Researcher: The target is acyl carrier protein, from uncultured Acetatifactor sp. Its sequence: MKADDVCSKVIEILDAYMEGVEWDSIGHDAGLAEQGMDSMTFIQVVVDIEAQFDIEIPDEYLLAEKMGTIGRIVDVVCGLLDGSI
Researcher: The starting antibody Fv, with VH residues marked H:, VL residues marked L:, target residues unmarked, and each chain numbered straight through from its first residue: VH: EVQLLESGGGVVQPGGSLRLSCAASGFTFRRYIMNWVRQAPGRGLEWVSAIFGAGAFIYYADSVKGRFTISRDNSKNTLYLQMNSLRAEDTAVYYCAKNEVLESGGYYHLTIAYWGQGTLVTVSS VL: DIVMTQSPLSLPVTPGEPASISCRSSQSLLRGKRFNYLDWYLQKPGQSPQLLIYLASSRASGVPDRFSGSGSGTDFTLKISRVEAEDVGVYYCMQNLQFPFTFGQGTRLEIK

Predicted starting complex, target first:
């Protein structure tokens, strides 16, 4: 799956759980916590990502420094899909 | 088939300690959030604590924070609750509970879906 | 903490008649403009709780269609279209929007 396709799906998932975010206007390095993502929203996003991509995200990646931005989430998903991580 | 079997309940004096266990089977234990929920006699349900797959994320109700420790051993498919500094108000049936991933409207959600039979903890002077 | 308030606390019903249970939260359970993080459980006498409804209105697997959930935001309702003897027990709503998860005080449904 191409990185652009992964990114589009990740944003679609984020939009389902978050309100008031202008996805076209925020950078992929912008903090999602700053955009209103709390721990429960993060958990629900992770579960939906795992189901949608048929992957298992290791617990060591479930941190803001690892998955706290669109870009980092996409990198983790792509890495799991291609087996590099 | 999901099975959750609690053990370790008993009678203890105030200030004492107990360790509860929950043996899990019928699912890939390490993948699921596990919870403890309690019910005092003649009272309603109170969520106590949750722990994620490898144990990186742990949450407690304020009523038990600092006294109870949730843990899991994924190699033994076992959830634990270490209860210290027990008080009379901790008297309850303690349930082991498993989250499930359920679909609604094309999206996936977490809900507590499976419960064990419970184990009784009595704290009396 | 989100406070969950149920009414009535005791609900005697005649078999075959409808029943309705109200649950109110101290703040909105609607997240993402789509999802109400409200679940319903039944605890039959001597048993552990069982999931009935999740996300306010979705029936869990194996739950008869005489059970239905509705509501949004802060006000939610569980309805039983025709009460049967096996429906006796205590009904709880629970929010799973944020930690700590919290339950209503319970509604005891009894056959009169």
């Amino acid at each position: 799956m191409k990185a652009d396709d992964v990114c589009s799906k990740v944003i679609e998932i984020l939009d389902a759980y978050m309100e008031g975010v202008e996805w076209d206007s925020i950078g992929h390095d912008a903090g999602l916590a700053e955009q209103g993502m709390d721990s429960m929203t993060f958990i629900q996003v992770v579960v939906d990502i795992e189901a949608q991509f048929d992957i298992e995200i290791p617990d060591e990646y479930l941190l803001a420094e690892k998955m706290g931005t669109i870009g980092r989430i996409v990198d983790v998903v792509c890495g799991l899909l291609d087996g590099s991580i | 088939e999901v099975q959750l079997l609690e053990s370790g309940g008993g009678v203890v004096q105030p200030g004492g300690s107990l360790r509860l266990s929950c043996a899990a089977s019928g699912f890939t234990f390490r993948r699921y959030i596990m919870n403890w929920v309690r019910q005092a006699p003649g009272r309603g349900l109170e969520w106590v604590s949750a722990i994620f797959g490898a144990g990186a994320f742990i949450y407690y109700a304020d009523s038990v924070k600092g006294r109870f420790t949730i843990s899991r051993d994924n190699s033994k498919n076992t959830l634990y609750l270490q209860m210290n500094s027990l008080r009379a108000e901790d008297t309850a049936v303690y349930y082991c509970a498993k989250n499930e991933v359920l679909e609604s409207g094309g999206y996936y959600h977490l809900t507590i879906a499976y419960w064990g039979q419970g184990t009784l903890v009595t704290v009396s002077s | 903490d989100i406070v969950m308030t149920q009414s009535p606390l005791s609900l005697p019903v005649t078999p075959g008649e409808p029943a309705s249970i109200s649950c109110r939260s101290s703040q909105s359970l609607l997240r993402g403009k789509r999802f109400n993080y409200l679940d319903w459980y039944l605890q039959k006498p001597g048993q552990s709780p069982q999931l009935l409804i999740y996300l306010a209105s979705s029936r869990a697997s194996g739950v008869p269609d005489r059970f239905s959930g509705s509501g949004s935001g802060t006000d939610f309702t569980l309805k039983i279209s025709r009460v049967e003897a096996e429906d006796v027990g205590v009904y709880y709503c629970m929010q799973n929007l944020q930690f700590p998860f919290t339950f209503g005080q319970g509604t005891r449904l009894e056959i009169k």

Modeller: Structures and binding outcomes alike are calculated here; none of them comes from a laboratory measurement.

Researcher: Take H:L110T first. What does the leucine do before the replacement?

Modeller: H:L110 sits in CDR-H3, where its side chain rests against the target's helical I43 and V47 and its backbone hydrogen-bonds to Q44. The mutant shows a large predicted gain and becomes the current lead. H:T110 keeps the backbone bond and the V47 contact but gives up I43. A smaller, partly polar side chain may sit more easily beside polar Q44, though the local contacts alone don't explain so large a change.

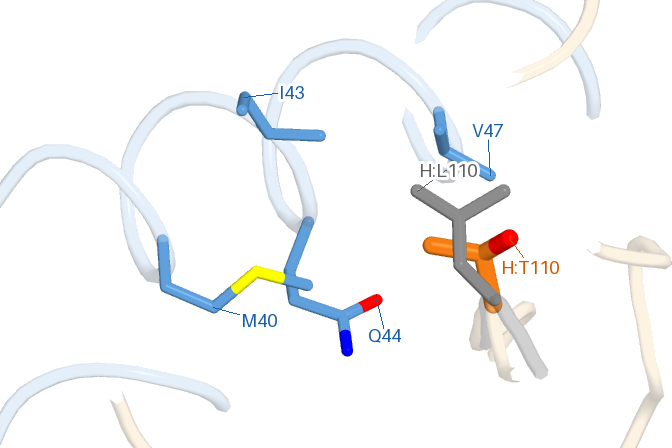
H:L110T, with the old side chain in gray, the new one in orange, and the target's M40, I43, Q44 and V47 in blue. These views use one predicted model apiece and draw its polar contacts as dashes; the text counts only contacts that most of the models share.

Researcher: Also in CDR-H3, what about H:Y108T?

Modeller: H:Y108 lies against the target's D48, A51 and Q52, while its backbone hydrogen-bonds to Y17 and D48. With threonine, the mutant ranks far worse than the current lead, which stays in place. The prediction no longer settles on a trustworthy placement of the antibody, so there are no new contacts to read. The likely reason is the loss of a large aromatic ring that covers this stretch of helix; threonine is too small to replace it.

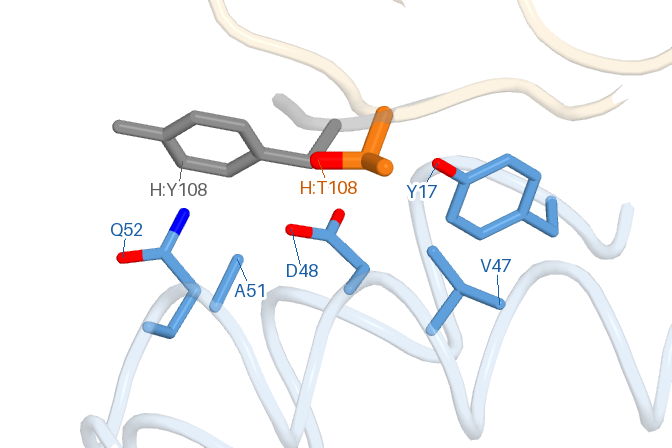
H:Y108T beside the target's Y17, V47, D48, A51 and Q52.

Researcher: Now CDR-H2, with H:Y59H. What is the tyrosine touching?

Modeller: The target's S39, both by packing and through a side-chain hydrogen bond. The replacement leaves the predicted ranking about level, so it isn't carried forward. H:H59 makes only slight contact with S39. Losing that bond at no clear cost suggests that it contributes little, perhaps because a polar serine can bond with water instead.

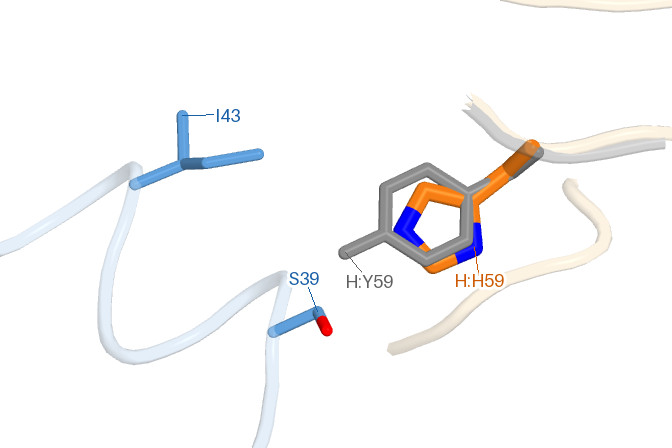
H:Y59H beside the target's S39 and I43.

Researcher: The next mutant has two replacements, H:G53K/L:L97V. What do the old residues contribute?

Modeller: Little. H:G53, in CDR-H2, only grazes the target's D59, and L:L97, in CDR-L3, only grazes M40. The pair brings a plain predicted gain, and both replacements go into the current lead. H:K53 now forms a salt bridge with E50, hydrogen-bonds to the backbone of I57, and lies against D59 and L62. L:V97 touches M40 as lightly as before. A positive lysine suits this acidic patch, so the contacts point to H:G53K, but neither replacement is tested alone.

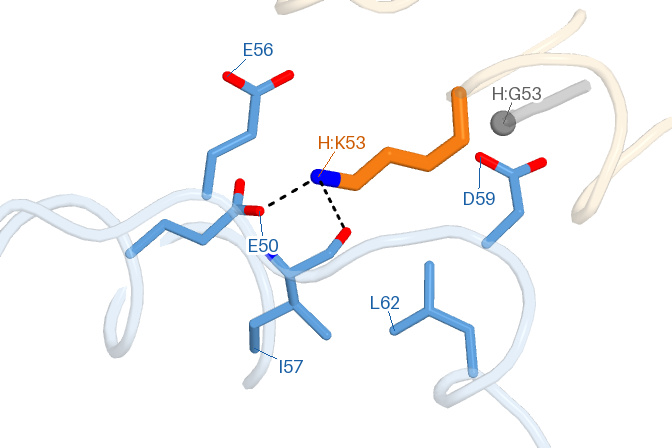
H:G53K from the double mutant, beside the target's E50, E56, I57, D59 and L62.

Researcher: Back to position 108, this time as H:Y108F/L:Y37Q.

Modeller: H:Y108 still covers D48, A51 and Q52. L:Y37, in CDR-L1, packs against the target's Y17 and Q44. Together the replacements produce no clear predicted change, and the current lead stands. H:F108 reproduces every listed contact of the tyrosine, including the backbone bonds to Y17 and D48, while L:Q37 barely meets Q44. Phenylalanine keeps the ring and drops only the hydroxyl, so the ring is probably what matters at 108, with the caution that two changes could offset each other.

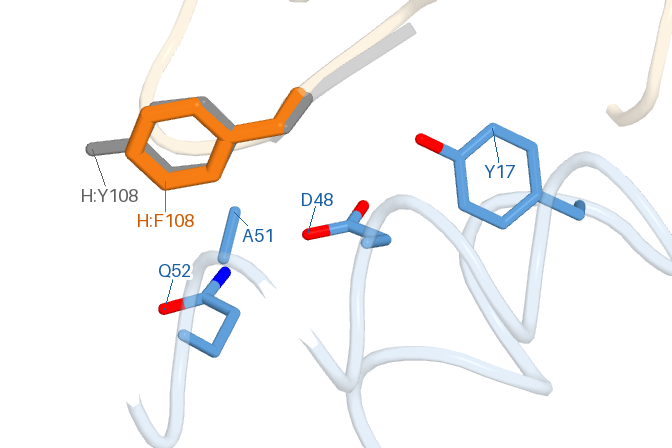
H:Y108F from the double mutant, beside the target's Y17, D48, A51 and Q52.

Researcher: What if position 37 of the light chain changes alone, as L:Y37F?

Modeller: The old ring sits on Y17 and Q44. The mutant ranks level with the current lead and isn't adopted. L:F37 packs on the same two target residues, so the tyrosine's hydroxyl seems to add little here.

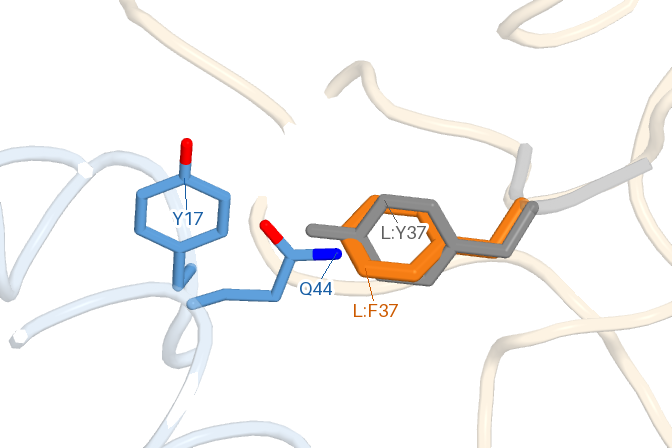
L:Y37F beside the target's Y17 and Q44.

Researcher: And H:T110Y/L:F35L?

Modeller: H:T110 has its backbone bond to Q44 and its contact with V47; L:F35, in CDR-L1, packs on the target's A16. This pair carries a large predicted loss, and the current lead is unchanged. Oddly, H:Y110 keeps both contacts of the threonine, and L:L35 shifts from A16 to Y17. Some heavy-chain packing goes elsewhere, including H:F57 on I43 and H:F52 on V47. A bulky tyrosine may crowd its surroundings, but the loss can't be assigned to either replacement.

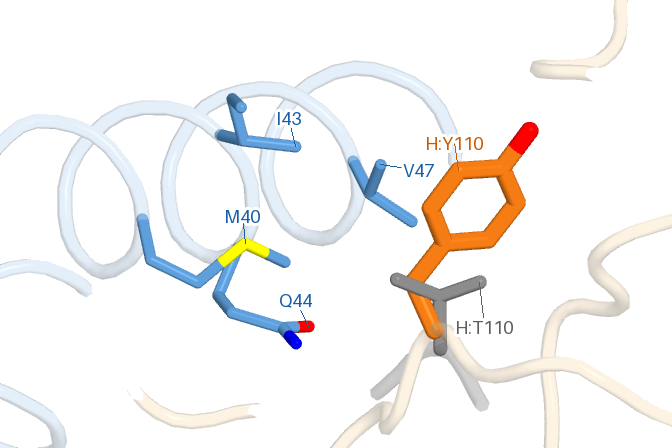
H:T110Y from the double mutant, beside the target's M40, I43, Q44 and V47.

Researcher: Position 59 again, now H:Y59F.

Modeller: In the current lead, H:Y59 packs on S39. Phenylalanine makes no real difference to the predicted ranking, so the tyrosine stays. H:F59 holds S39 and adds I43, while H:F57 loses its contact with L62. The extra greasy contact may simply be balanced by what slips nearby.

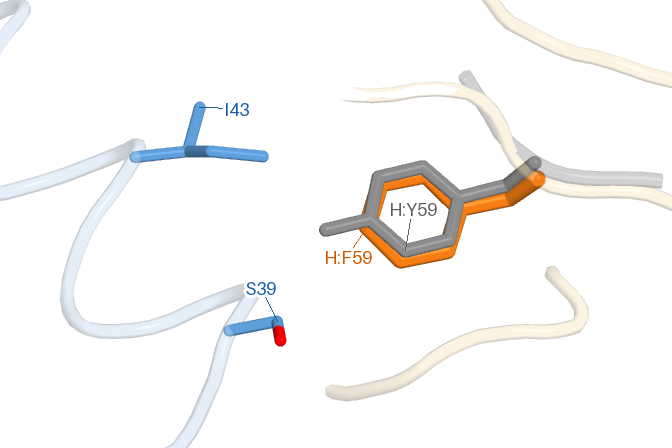
H:Y59F beside the target's S39 and I43.

Researcher: What about H:K53H/L:F99Y?

Modeller: H:K53 has its salt bridge to E50, its bond to the backbone of I57, and packing on D59 and L62. L:F99, in CDR-L3, lies on M40 and I43. The double mutant ranks worse, so neither replacement is kept. H:H53 hydrogen-bonds to D59 and still packs there and on L62, but it no longer reaches E50 or I57. L:Y99 keeps M40 and loses I43. The shorter, less strongly charged histidine is one plausible cause; the light-chain change is another, and nothing here separates them.

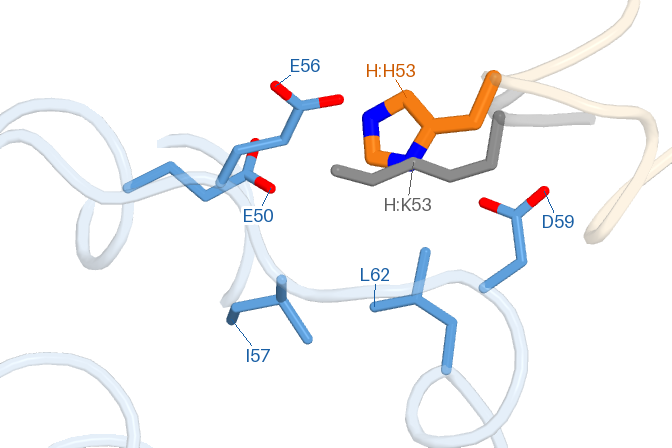
H:K53H from the double mutant, beside the target's E50, E56, I57, D59 and L62.

Researcher: Does L:Y37I, which removes the ring altogether, behave differently from phenylalanine?

Modeller: The ring it removes touches Y17 and Q44. Even so, the predicted ranking holds steady and the current lead remains. L:I37 has no lasting contact with the target. The aromatic packing at this position therefore looks expendable, probably because neighbouring residues carry most of the interface.

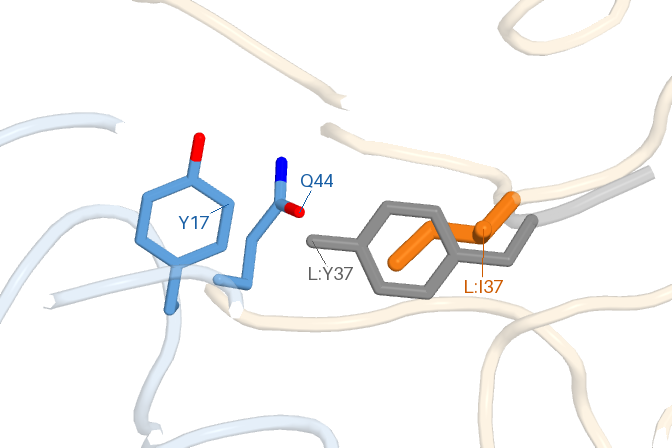
L:Y37I beside the target's Y17 and Q44.

Researcher: Then H:A56F/L:Y37G.

Modeller: H:A56, in CDR-H2, packs on D59 and L62, and its backbone hydrogen-bonds to D59. L:Y37 is the same ring on Y17 and Q44. Nothing clear is gained or lost in the prediction, and the current lead is retained. H:F56 moves to L63 and drops the backbone bond, and L:G37 touches nothing steadily. New hydrophobic contact with L63 may make up for the lost contacts at D59, but with two changes that stays a guess.

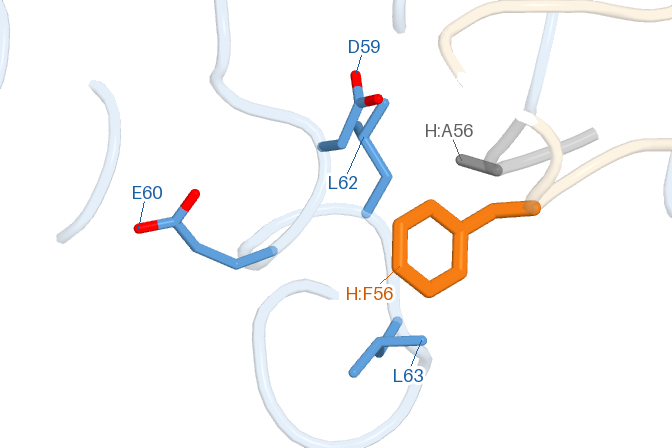
H:A56F from the double mutant, beside the target's D59, E60, L62 and L63.

Researcher: What does H:T110L do, now that other parts of the antibody have changed?

Modeller: It puts the starting leucine back in place of a threonine that bonds to Q44 through its backbone and packs on V47. The mutant ranks worse than the current lead, and the threonine stays. H:L110 keeps both contacts and even adds packing on Q44, so the contact list doesn't explain the loss. It does agree with the gain from H:L110T. One inference fits both: a larger, greasy side chain is less at home next to Q44.

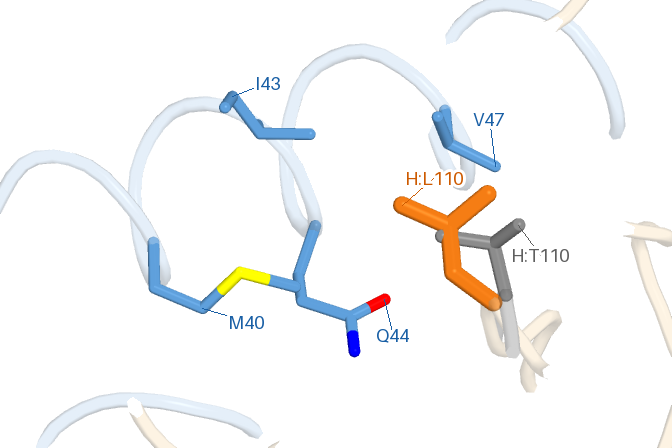
H:T110L beside the target's M40, I43, Q44 and V47.

Researcher: H:G106K puts a charge into CDR-H3. What is the glycine doing?

Modeller: Its backbone hydrogen-bonds to Q52. The replacement ends roughly even with the current lead and isn't taken up. H:K106 keeps that bond and adds a salt bridge with the target's E12. Opposite charges attract, but both must give up water to meet, which may cancel the benefit.

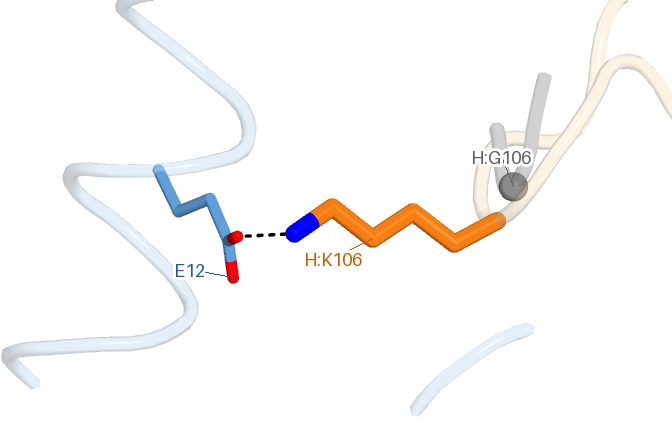
H:G106K beside the target's E12.

Researcher: And L:Y37Q without a partner?

Modeller: Once more the tyrosine's packing on Y17 and Q44 is at stake. The predicted ranking is much the same, and the lead doesn't change. L:Q37 makes no steady contact, while L:R31 moves onto Y17, which may cover part of the gap. This also makes it more likely that H:Y108F is harmless in the earlier pair.

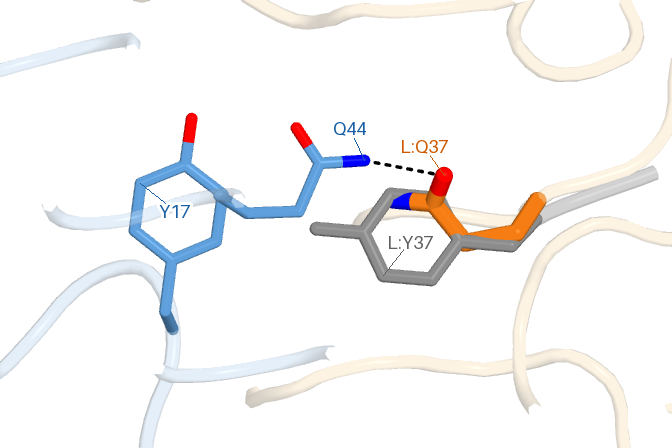
L:Y37Q beside the target's Y17 and Q44.

Researcher: Next, L:N96Q in CDR-L3.

Modeller: L:N96 has only slight contact with M40. The mutant is predicted to bind about as well as the current lead, so asparagine remains. The longer L:Q96 does pack on M40, but a polar side chain against a greasy methionine probably offers little.

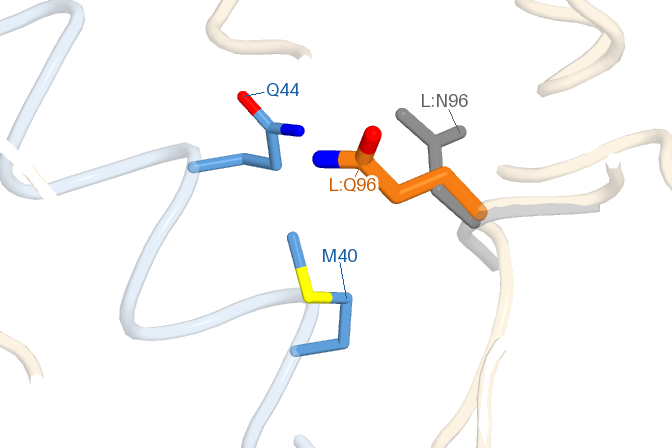
L:N96Q beside the target's M40 and Q44.

Researcher: H:K53F/H:F57M changes two CDR-H2 positions at once. What do they hold?

Modeller: H:K53 has the E50 salt bridge, the bond to I57's backbone, and packing on D59 and L62. H:F57 packs on F42, I43 and L62. The outcome is a near tie, and the current lead is kept. H:F53 gives up the charged contacts and packs on I43, V46 and L62 instead; H:M57 keeps F42 and I43. Greasy packing may stand in for the salt bridge, so lysine isn't clearly the only choice at 53. The two effects remain tangled.

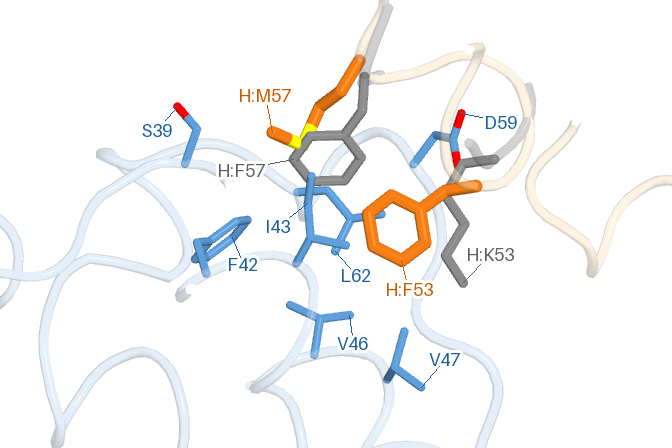
H:K53F/H:F57M beside the target's S39, F42, I43, V46, V47, D59 and L62.

Researcher: And H:F57Y alone?

Modeller: The phenylalanine covers F42, I43 and L62. Tyrosine brings no clear predicted change and isn't carried forward. H:Y57 keeps F42 and L62, loses I43, and gains a side-chain hydrogen bond to the backbone of L62. One modest contact seems to be traded for another.

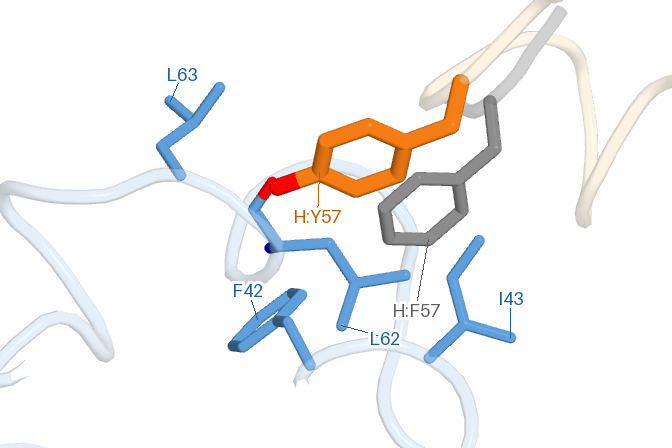
H:F57Y beside the target's F42, I43, L62 and L63.

Researcher: What about H:Y107H, next to the important H:Y108?

Modeller: H:Y107, in CDR-H3, packs on the target's A16 and D48. Histidine gives a plain predicted gain, and the mutant becomes the current lead. H:H107 keeps both contacts, adds packing on E12 and I13, and hydrogen-bonds to D48. A polar ring that can carry positive charge suits a spot between acidic E12 and D48. Since this is a single replacement, the gain belongs to it.

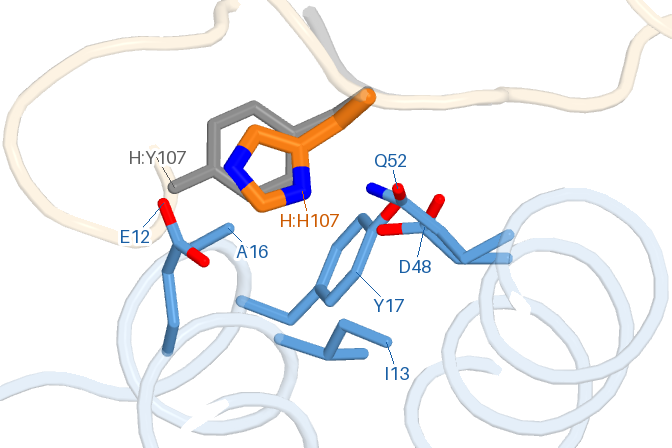
H:Y107H beside the target's E12, I13, A16, Y17, D48 and Q52.

Researcher: Which design finishes as the overall best?

Modeller: That last mutant. It carries H:G53K, H:H107 in place of tyrosine, H:L110T and L:L97V, and it ranks far better than the start in the predictions. The final sequences: VH: EVQLLESGGGVVQPGGSLRLSCAASGFTFRRYIMNWVRQAPGRGLEWVSAIFKAGAFIYYADSVKGRFTISRDNSKNTLYLQMNSLRAEDTAVYYCAKNEVLESGGHYHTTIAYWGQGTLVTVSS VL: DIVMTQSPLSLPVTPGEPASISCRSSQSLLRGKRFNYLDWYLQKPGQSPQLLIYLASSRASGVPDRFSGSGSGTDFTLKISRVEAEDVGVYYCMQNVQFPFTFGQGTRLEIK

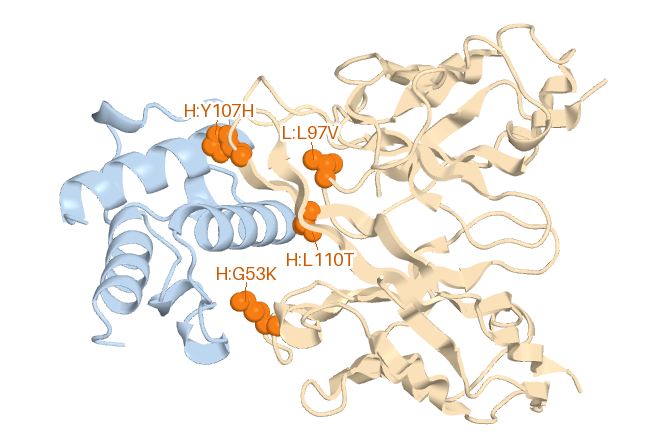
The whole final complex, with the target in pale blue, the binder in pale orange, and the side chains that differ from the start as orange spheres.

Researcher: So what does this target want from a binder?

Modeller: The predictions favor a heavy chain that does most of the work, with CDR-H3 at its centre. Position H:108 needs a large aromatic ring over D48, A51 and Q52. Tyrosine serves, phenylalanine appears to, and threonine should be avoided. At H:107, histidine is favored over tyrosine beside E12 and D48. At H:110, beside Q44 and V47, small, partly polar threonine beats leucine in both directions tested; tyrosine also looks poor, though it was tried only together with L:F35L.

Researcher: And CDR-H2?

Modeller: At H:53, lysine suits the acidic surface around E50 and D59, but its gain came alongside L:L97V. Phenylalanine held level when paired with H:F57M, and histidine did worse when paired with L:F99Y. H:57 wants a ring against F42 and L62, either phenylalanine or tyrosine; methionine is untested alone. H:59 tolerates tyrosine, phenylalanine or histidine.

Researcher: Where is there freedom, and what is untested?

Modeller: L:37 is the freest position: phenylalanine, isoleucine and glutamine alone all rank level with tyrosine, and glycine does so in a pair. H:R30 and H:R31 form salt bridges with E56, and L:F101 packs on M40, but none of the three was ever replaced, so their importance is only inferred. The predictions also warn against counting contacts: the added salt bridge of H:G106K and the added packing of L:N96Q brought no clear gain. What they favor is keeping the ring at H:108, keeping H:110 small, and matching polar or positive side chains to the acidic patches.